# Designing an antibody Fv against an actinomycete tRNA methyltransferase

## The target and its site

The target is a protein from Actinomycetes annotated as tRNA-(Guanine-N1)-methyltransferase, and the sequence used may represent a single domain.

Target sequence: MSGGVSIDIGRVDEIPVGEGRTFAIDGTQIAVFRLRDDSLRAVDAVCPHKGGPLADGLADARVIVCPLHNHTFDLCTGTEVSGAQMSVRSYPVEAVDGTIRVTL

The binder is an antibody Fv, made of heavy and light variable domains.

Starting design: VH: DVHLQESGPGLVKPSQSLSLTCYVTGYSMNTDTAWTWIRQFPGNKLEWMGYIFKSGFTNYNPSLKNRISITRDTSKNQFFLKLNSVTAEDTASYYCAAFIFGDEEDISYWGQGTTLTVSS VL: QIVLTQSPAIMSASPGEKVTLTCSASSTILFNDLYWYQQKPGSSPKLWIYSTSNLASGVPARFSGSGSGTSYSLTISSLEAEDGASYFCHQDLTPPWTFGGGTKLEIK

Folding the sequences together gives this model.
């Protein structure tokens, strides 16, 4: 089992509750969502369909809806929920003393 | 009725930065549109440079990594290109474009283009 | 990145002939995200065919597009003098977005 690398990428308070923000890490763009219960979710920021900005979409506790064509991805598994054969990577993420820590 | 118009200096010396402005009329930049820069080299090859969305989200061609910056000012309905450390290989016609996403129709509108020469 | 290859680079044909331009992709283009642009000298590229087969507004019915997977074409059923231009295929399925090298169609 290959190990991940944990990286501190920014502050939780950069993200309004209920919203997402994009962070760039070593050429990878990651969308981090701050849910209403203050939990965090992290997925690829770039929609696999046309490169849409996932952090700009509508999120709830389970899914993120891409703003361009409404492709919808499960925040935990990264899979598209309506049956389209596409996915995004989901990343382990946590808050550590107000800092966002993502495992790549 | 989307109209885009590029504006910039026309001539830039090697090692300097080029800066271009795209003026958008007839359509609000406060929409989910990829506000895009594309260039066309002598010999007609087209290269996608990158885009910006209204939120400030950008995505760039890896070939231009660390040299390119795209910004916008949605209150002025404008977006901008900066390309650092230019060489003669950056001589091209530069287009701004709006890539608009619809339910059944993804379409684009392009500016007229502006030629930028990198010369001593 | 998805490389789009158009051949030939230059094609000549007479009015009334059927013309087919081809575009080959280095990997499968999903969701019909293959587009064609027409460009005349001195002008910017104009969207001509979107989503593989749909004509953009104002494009004459003599134009058509087809293809799937890695192989795409633009066809002019009966060439007219005004059709002389360069034609580029384009994919926006995945960044970096790419264009083919173009085919210049010359009218005899």
């Amino acid at each position: 089992m290959s190990g991940g690398v944990s990286i501190d990428i920014g502050r939780v308070d950069e993200i309004p509750v209920g919203e997402g923000r994009t962070f760039a890490i070593d050429g990878t763009q990651i969308a981090v969502f701050r849910l209403r219960d203050d939990s965090l979710r992290a997925v690829d920021a770039v929609c696999p369909h046309k490169g849409g900005p996932l952090a700009d979409g509508l999120a709830d506790a389970r899914v993120i809806v891409c703003p361009l064509h409404n492709h919808t991805f499960d925040l935990c598994t990264g899979t598209e929920v309506s049956g389209a054969q596409m996915s995004v990577r989901s990343y382990p993420v946590e808050a550590v003393d107000g800092t966002i820590r993502v495992t790549l | 009725d989307v109209h885009l118009q590029e504006s910039g200096p026309g001539l830039v010396k090697p090692s300097q930065s080029l800066s271009l402005t795209c003026y958008v009329t007839g359509y609000s930049m406060n929409t989910d549109t990829a506000w895009t820069w594309i260039r066309q080299f002598p010999g007609n090859k087209l290269e996608w440079m990158g885009y910006i969305f209204k939120s400030g989200f950008t995505n760039y061609n890896p070939s231009l990594k660390n040299r390119i910056s795209i910004t916008r000012d949605t209150s002025k309905n404008q977006f901008f290109l900066k390309l650092n450390s230019v060489t003669a290989e950056d001589t091209a016609s530069y287009y701004c474009a709006a890539f608009i996403f619809g339910d059944e129709e993804d379409i684009s509108y392009w500016g007229q283009g502006t030629t930028l020469t990198v010369s001593s | 990145q998805i490389v789009l290859t158009q051949s030939p680079a230059i094609m000549s044909a007479s009015p009334g002939e059927k013309v087919t331009l081809t575009c080959s992709a280095s990997s499968t283009i999903l969701f019909n995200d293959l587009y064609w642009y027409q460009q005349k000298p001195g002008s910017s590229p104009k969207l001509w065919i979107y989503s593989t087969s749909n004509l953009a507004s104002g494009v004459p019915a003599r134009f058509s597009g087809s293809g799937s997977g890695t192989s795409y074409s633009l066809t002019i059923s009966s060439l007219e003098a005004e059709d002389g231009a360069s034609y580029f295929c384009h994919q926006d399925l995945t960044p970096p977005w790419t264009f083919g090298g173009g085919t210049k169609l010359e009218i005899k």

The site consists mostly of loops, including the stretch from A45 to P53, the segment P67–H69 and the segment A84–M86. Strand residues T22, Q29 and H71 and the helical D56 complete it. Target residues carry no prefix, whereas binder residues are marked H: (heavy) or L: (light) and numbered sequentially along each chain, not by an antibody scheme.

Nothing here is measured in a laboratory: every structure and every effect is a computational prediction. Each mutant is compared with the parent, the best design up to that point.

## Contacts with the H49–G51 loop

H:Y51W, in CDR-H2, is expected to hurt binding severely. The parent's tyrosine hydrogen-bonds to the backbone of G51, while the mutant yields no reliable model of the complex. Tryptophan lacks the hydroxyl and is bulkier, so it probably cannot reproduce this close approach to the target's main chain.

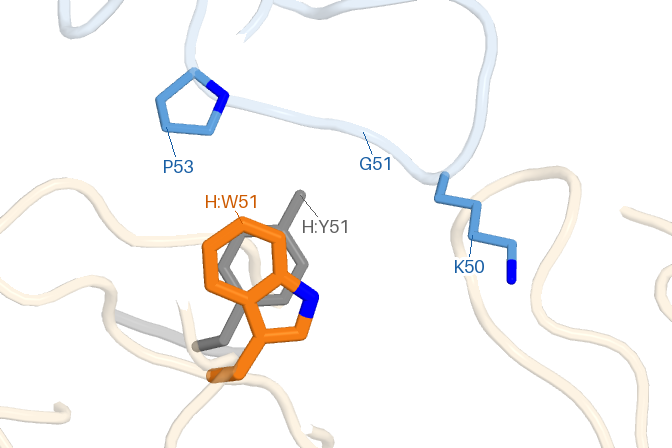
H:Y51W near K50, G51 and P53, with the old side chain in gray, the new one in orange and target residues in blue. Each close-up shows one of several predicted models, with close polar atoms joined by dashes; a bond that most other predictions lack is treated as absent in the text.

With L:L93Y, in CDR-L3, predicted affinity is higher. Leucine and tyrosine make the same backbone-to-backbone hydrogen bond with K50, and elsewhere H:F57 loses its packing against Q29. These contacts do not explain the gain, although later models show the tyrosine lying against H49, a plausible benefit of an aromatic ring. This mutant becomes the parent.

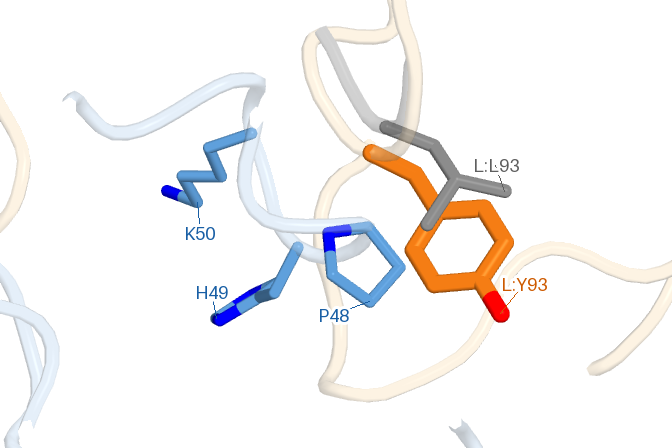
L:L93Y beside P48, H49 and K50.

L:D33E, in CDR-L1, greatly reduces predicted binding. The aspartate hydrogen-bonds to H49, rests against K50 and forms a salt bridge with it. Glutamate keeps all of this and also packs against H49, so the contacts leave the loss unexplained. Its extra methylene may be hard to accommodate without strain.

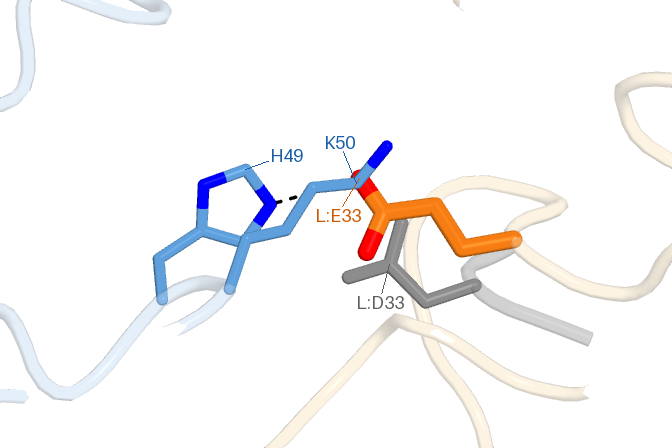
L:D33E with H49 and K50.

For L:F31W + L:P95Y, predicted affinity is much lower. In the parent, L:F31 of CDR-L1 lies against H49, H71 and M86, and L:P95 of CDR-L3 against K50 and G51. The mutant cannot be placed on the target with confidence. Both replacements add bulk, and removing proline also frees the backbone, so either could be responsible.

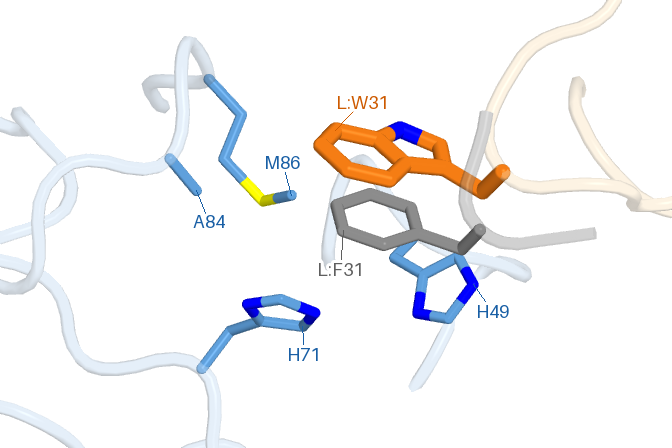
L:F31W among H49, H71, A84 and M86.

The CDR-L1 pair L:D33S + L:Y35F is expected to hurt badly. It removes the carboxylate that engages H49 and K50 together with the hydroxyl that hydrogen-bonds to K50, and no dependable binding geometry emerges. A lysine enclosed by an interface needs polar partners to replace water, which suggests a cause without apportioning it between the replacements.

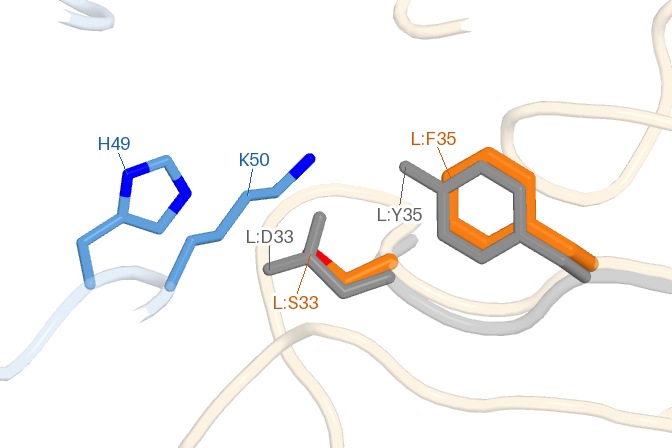
L:D33S + L:Y35F next to H49 and K50.

## The P53–L68 surface and the light-chain loops

Predicted binding is sharply reduced by H:F53E, in CDR-H2. Phenylalanine covers the nonpolar side chains of P53 and L68. Glutamate instead contacts V46, with the Fv in a different orientation. A charged group is a poor match for a hydrophobic patch, and losing the ring's packing probably leaves the original arrangement unsupported.

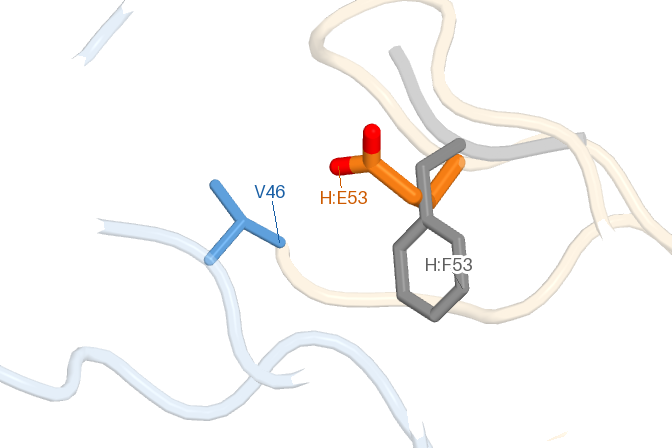
H:F53E near V46, with the parent superposed on the mutant's pose.

L:D92R, in CDR-L3, gives a far lower predicted affinity. The aspartate lies against K50 and forms a salt bridge with it, whereas the arginine mutant has no trustworthy pose. The likely reason is that a long, positive side chain now faces the lysine, turning attraction into repulsion.

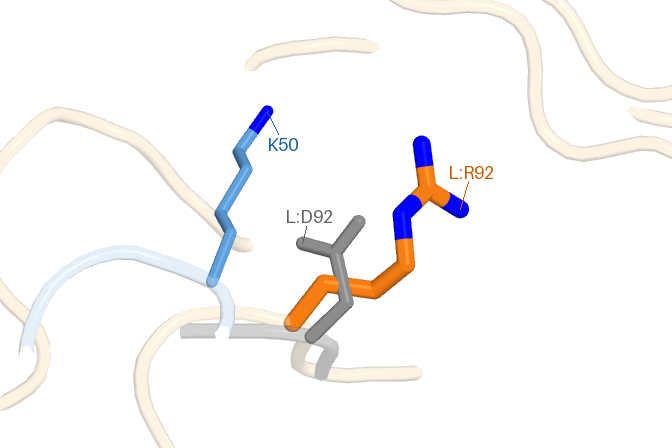
L:D92R and K50.

L:F31L + L:W97E is expected to do substantial harm. Leucine replaces the ring that spans H49, H71 and M86, and glutamate replaces a CDR-L3 tryptophan that only grazes K50. The complex is no longer modelled with confidence. Lost aromatic bulk at either position could be the cause, and another acid near K50 does not appear to compensate.

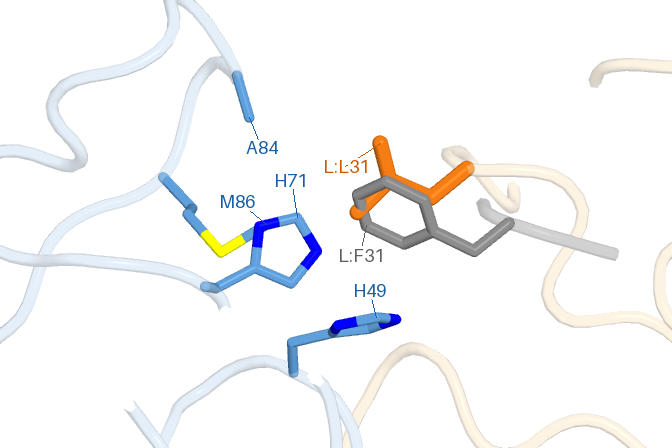
L:F31L with H49, H71, A84 and M86.

## The flanks of the site

With H:D32A + H:F57L, predicted affinity is lower. In CDR-H1, the aspartate brushes P67 and L68, and alanine brushes only L68. In CDR-H2, H:F57 packs against T22, A45, V46 and P53; leucine keeps the last three but exchanges T22 for Q29. H:F53 gains contact with G52, while L:D33 stops packing against K50. The smaller side chains may fill the interface less well, though their effects cannot be separated.

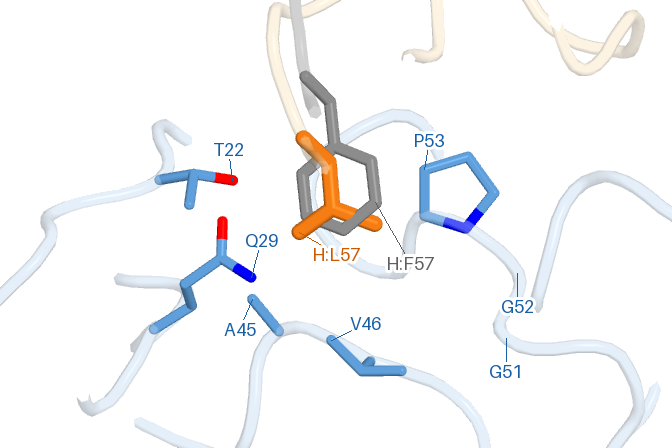
H:F57L amid T22, Q29, A45, V46 and P53.

L:L30R + L:W97F is expected to help. The CDR-L1 leucine has no persistent contact with the target, but arginine reaches the backbone of A84 and Q85 and hydrogen-bonds there, as suits a long donor facing main-chain carbonyls. Phenylalanine packs against K50, which tryptophan scarcely reaches, and H:F57 regains Q29. Either replacement could supply the gain, and both pass into the new parent.

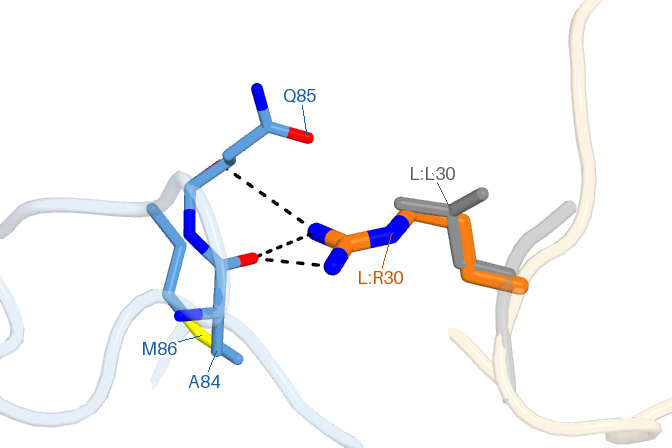
L:L30R alongside A84, Q85 and M86.

Predicted binding falls steeply with H:F53S + L:R30K. The Fv shifts to another pose, in which serine merely skims V46 and G51 instead of covering P53 and L68. Lysine contacts S82 and bonds to its backbone, leaving A84 and Q85. The shift resembles the response to H:F53E and may again reflect the missing ring, but the lysine could also contribute.

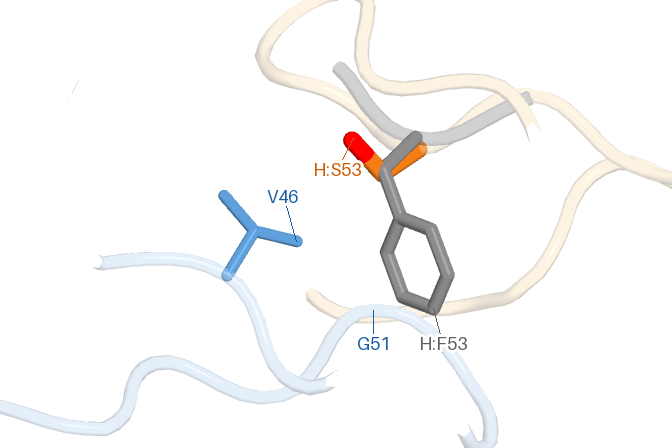
H:F53S near V46 and G51, with the parent superposed on the mutant's pose.

H:F53L + L:Y35F also has a much lower predicted affinity. The binder is again repositioned: leucine lies against V46, K50 and G51, away from P53 and L68, and L:F35 has no stable contact where tyrosine bonded to K50. Hydrophobicity alone may be insufficient at H:53, although the simultaneous loss of the hydroxyl prevents a firm conclusion.

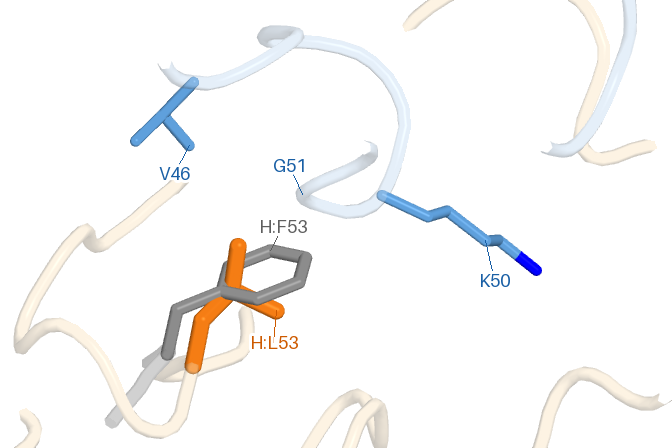
H:F53L with V46, K50 and G51, the parent being superposed on the mutant's pose.

L:F31E + L:Y93R is expected to hurt considerably. Both parental rings rest against H49, with L:F31 also covering H71 and M86 and L:Y93 bonding through its backbone to K50. No credible complex is obtained with the charged replacements. Arginine could in principle keep the backbone bond, so lost ring packing or a positive charge near K50 is the more plausible cause.

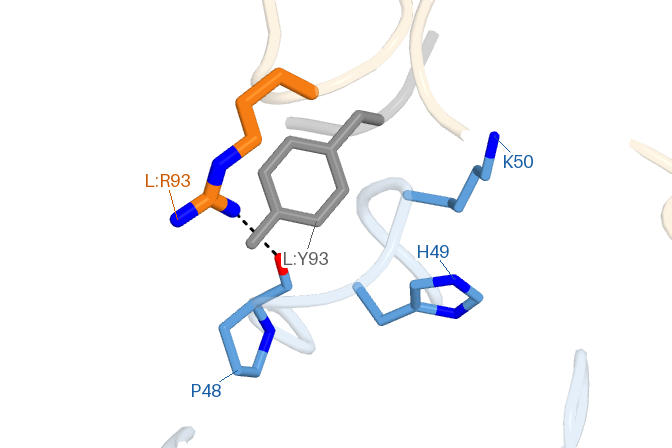
L:Y93R beside P48, H49 and K50.

## The heavy chain around P67–H69 and D56

Predicted binding is improved by H:D32H + H:F99L. Where aspartate only skirts P67 and L68, histidine packs against P67, and a ring suits proline's nonpolar face better than a carboxylate does. H:99, in CDR-H3, has no lasting target contact as either residue, so any effect there is presumably indirect. H:Y51 gains a hydrogen bond to the K50 backbone, while the H:T58 backbone loses its bond to Q29. The histidine offers the more visible explanation but is not tested alone, and the pair is carried forward as the new parent.

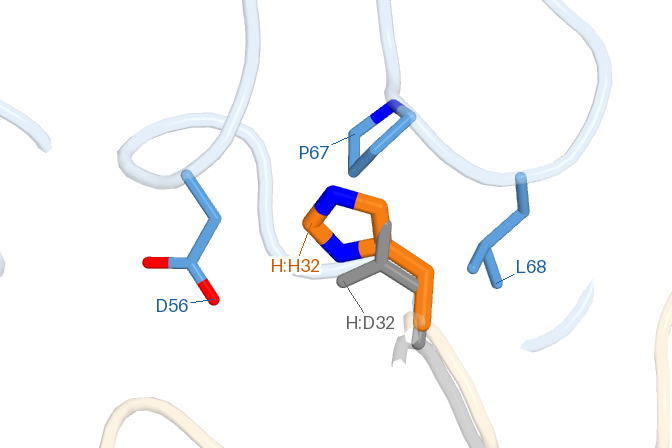
H:D32H near D56, P67 and L68.

For H:N59F + H:F101H, predicted affinity is far lower. The CDR-H2 asparagine lightly touches Q29, V46 and G51, and the CDR-H3 phenylalanine packs against K50, L68 and H69. The mutant's placement is too uncertain to assign contacts. A large ring may crowd H:59, or the more polar histidine may serve poorly against L68.

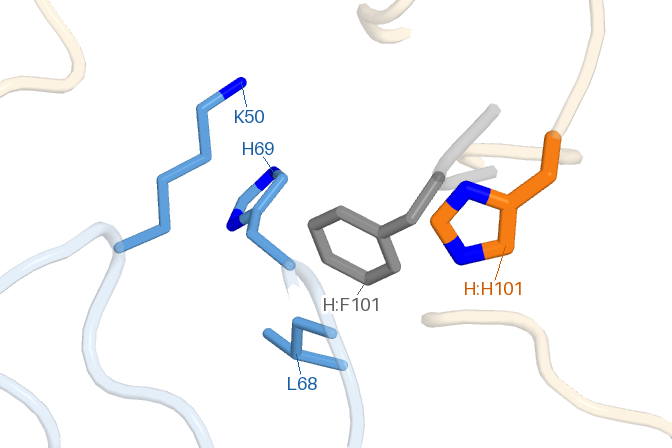
H:F101H with K50, L68 and H69, the mutant being superposed on the parent's pose.

H:F57H on its own markedly reduces predicted binding. Phenylalanine spans T22, Q29 and P53, whereas histidine contacts A45 and P53, and H:D106 loses its packing against H69. The earlier leucine mutant also lacks the T22 contact, which suggests that this surface prefers a broad nonpolar ring to a smaller side chain.

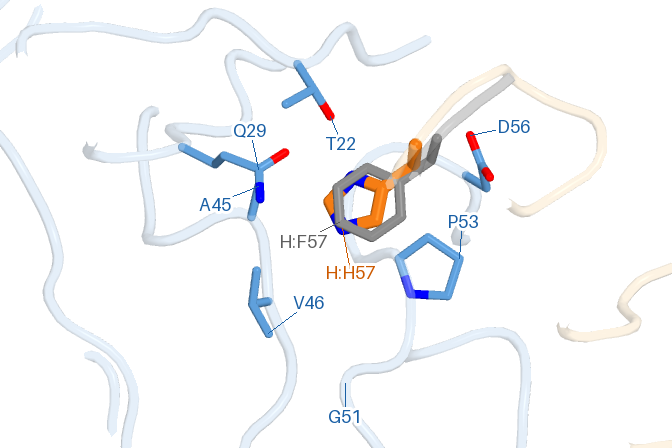
H:F57H among T22, Q29, A45 and P53.

H:S55N + H:D106Q is expected to hurt greatly. The CDR-H2 serine hydrogen-bonds to D56. The CDR-H3 aspartate lies against K50 and H69, forming a salt bridge with the former and a hydrogen bond with the latter. No convincing pose remains after replacement. Amides can still hydrogen-bond, but both are larger than the residues they replace and glutamine has no charge, so either fit or electrostatics may be at fault.

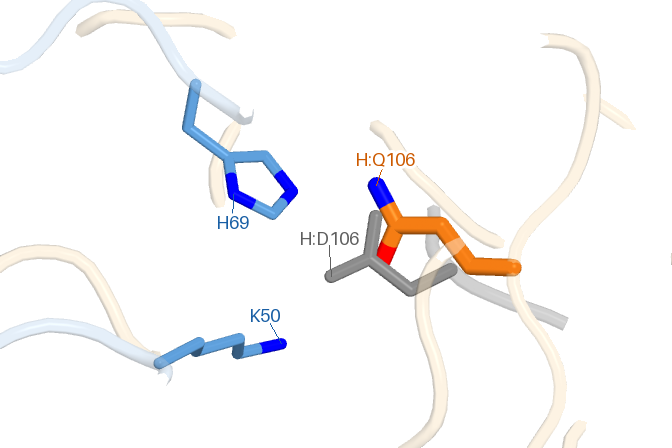
H:D106Q next to K50 and H69.

## The resulting interface

The best design overall carries H:D32H + H:F99L + L:L30R + L:L93Y + L:W97F. Its predicted affinity is far higher than that of the starting design, and its interface is modelled with confidence.

Best design: VH: DVHLQESGPGLVKPSQSLSLTCYVTGYSMNTHTAWTWIRQFPGNKLEWMGYIFKSGFTNYNPSLKNRISITRDTSKNQFFLKLNSVTAEDTASYYCAALIFGDEEDISYWGQGTTLTVSS VL: QIVLTQSPAIMSASPGEKVTLTCSASSTIRFNDLYWYQQKPGSSPKLWIYSTSNLASGVPARFSGSGSGTSYSLTISSLEAEDGASYFCHQDYTPPFTFGGGTKLEIK

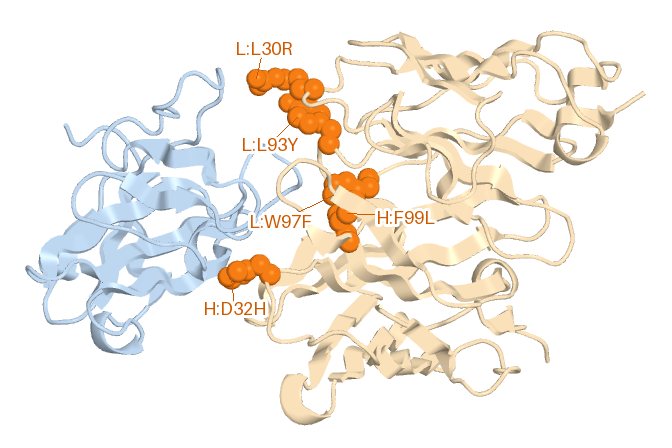
The whole complex, with the target in pale blue, the binder in pale orange and side chains that differ from the start as orange spheres.

## What the target wants from a binder

Above all, the predictions favor enclosing K50. Aspartates at L:33, L:92 and H:106 balance its charge, L:Y35 supplies a hydroxyl, and H:F101, L:P95 and L:F97 pack against it. The tyrosine hydroxyl of H:51 and the main chain of L:93 secure the backbone of the same loop.

Around this centre, they favor aromatic rings: phenylalanine at H:53 for P53 and L68, at H:57 for T22, Q29 and P53, and at L:31 for H49, H71 and M86, with tyrosine at L:93 beside H49. H:S55 provides a small polar partner for D56. The gains come from replacing residues whose side chains initially contribute little contact, as with arginine at L:30 and histidine at H:32, though each of these is supported only as part of a pair.

The predictions disfavor lengthening L:D33, reversing the charge at L:92, enlarging H:Y51 and putting polar residues in place of H:F53 or H:F57. Paired replacements also caution against altering L:F31 or removing other polar partners of K50. At these established contacts, even a chemically conservative replacement can be expected to cost affinity.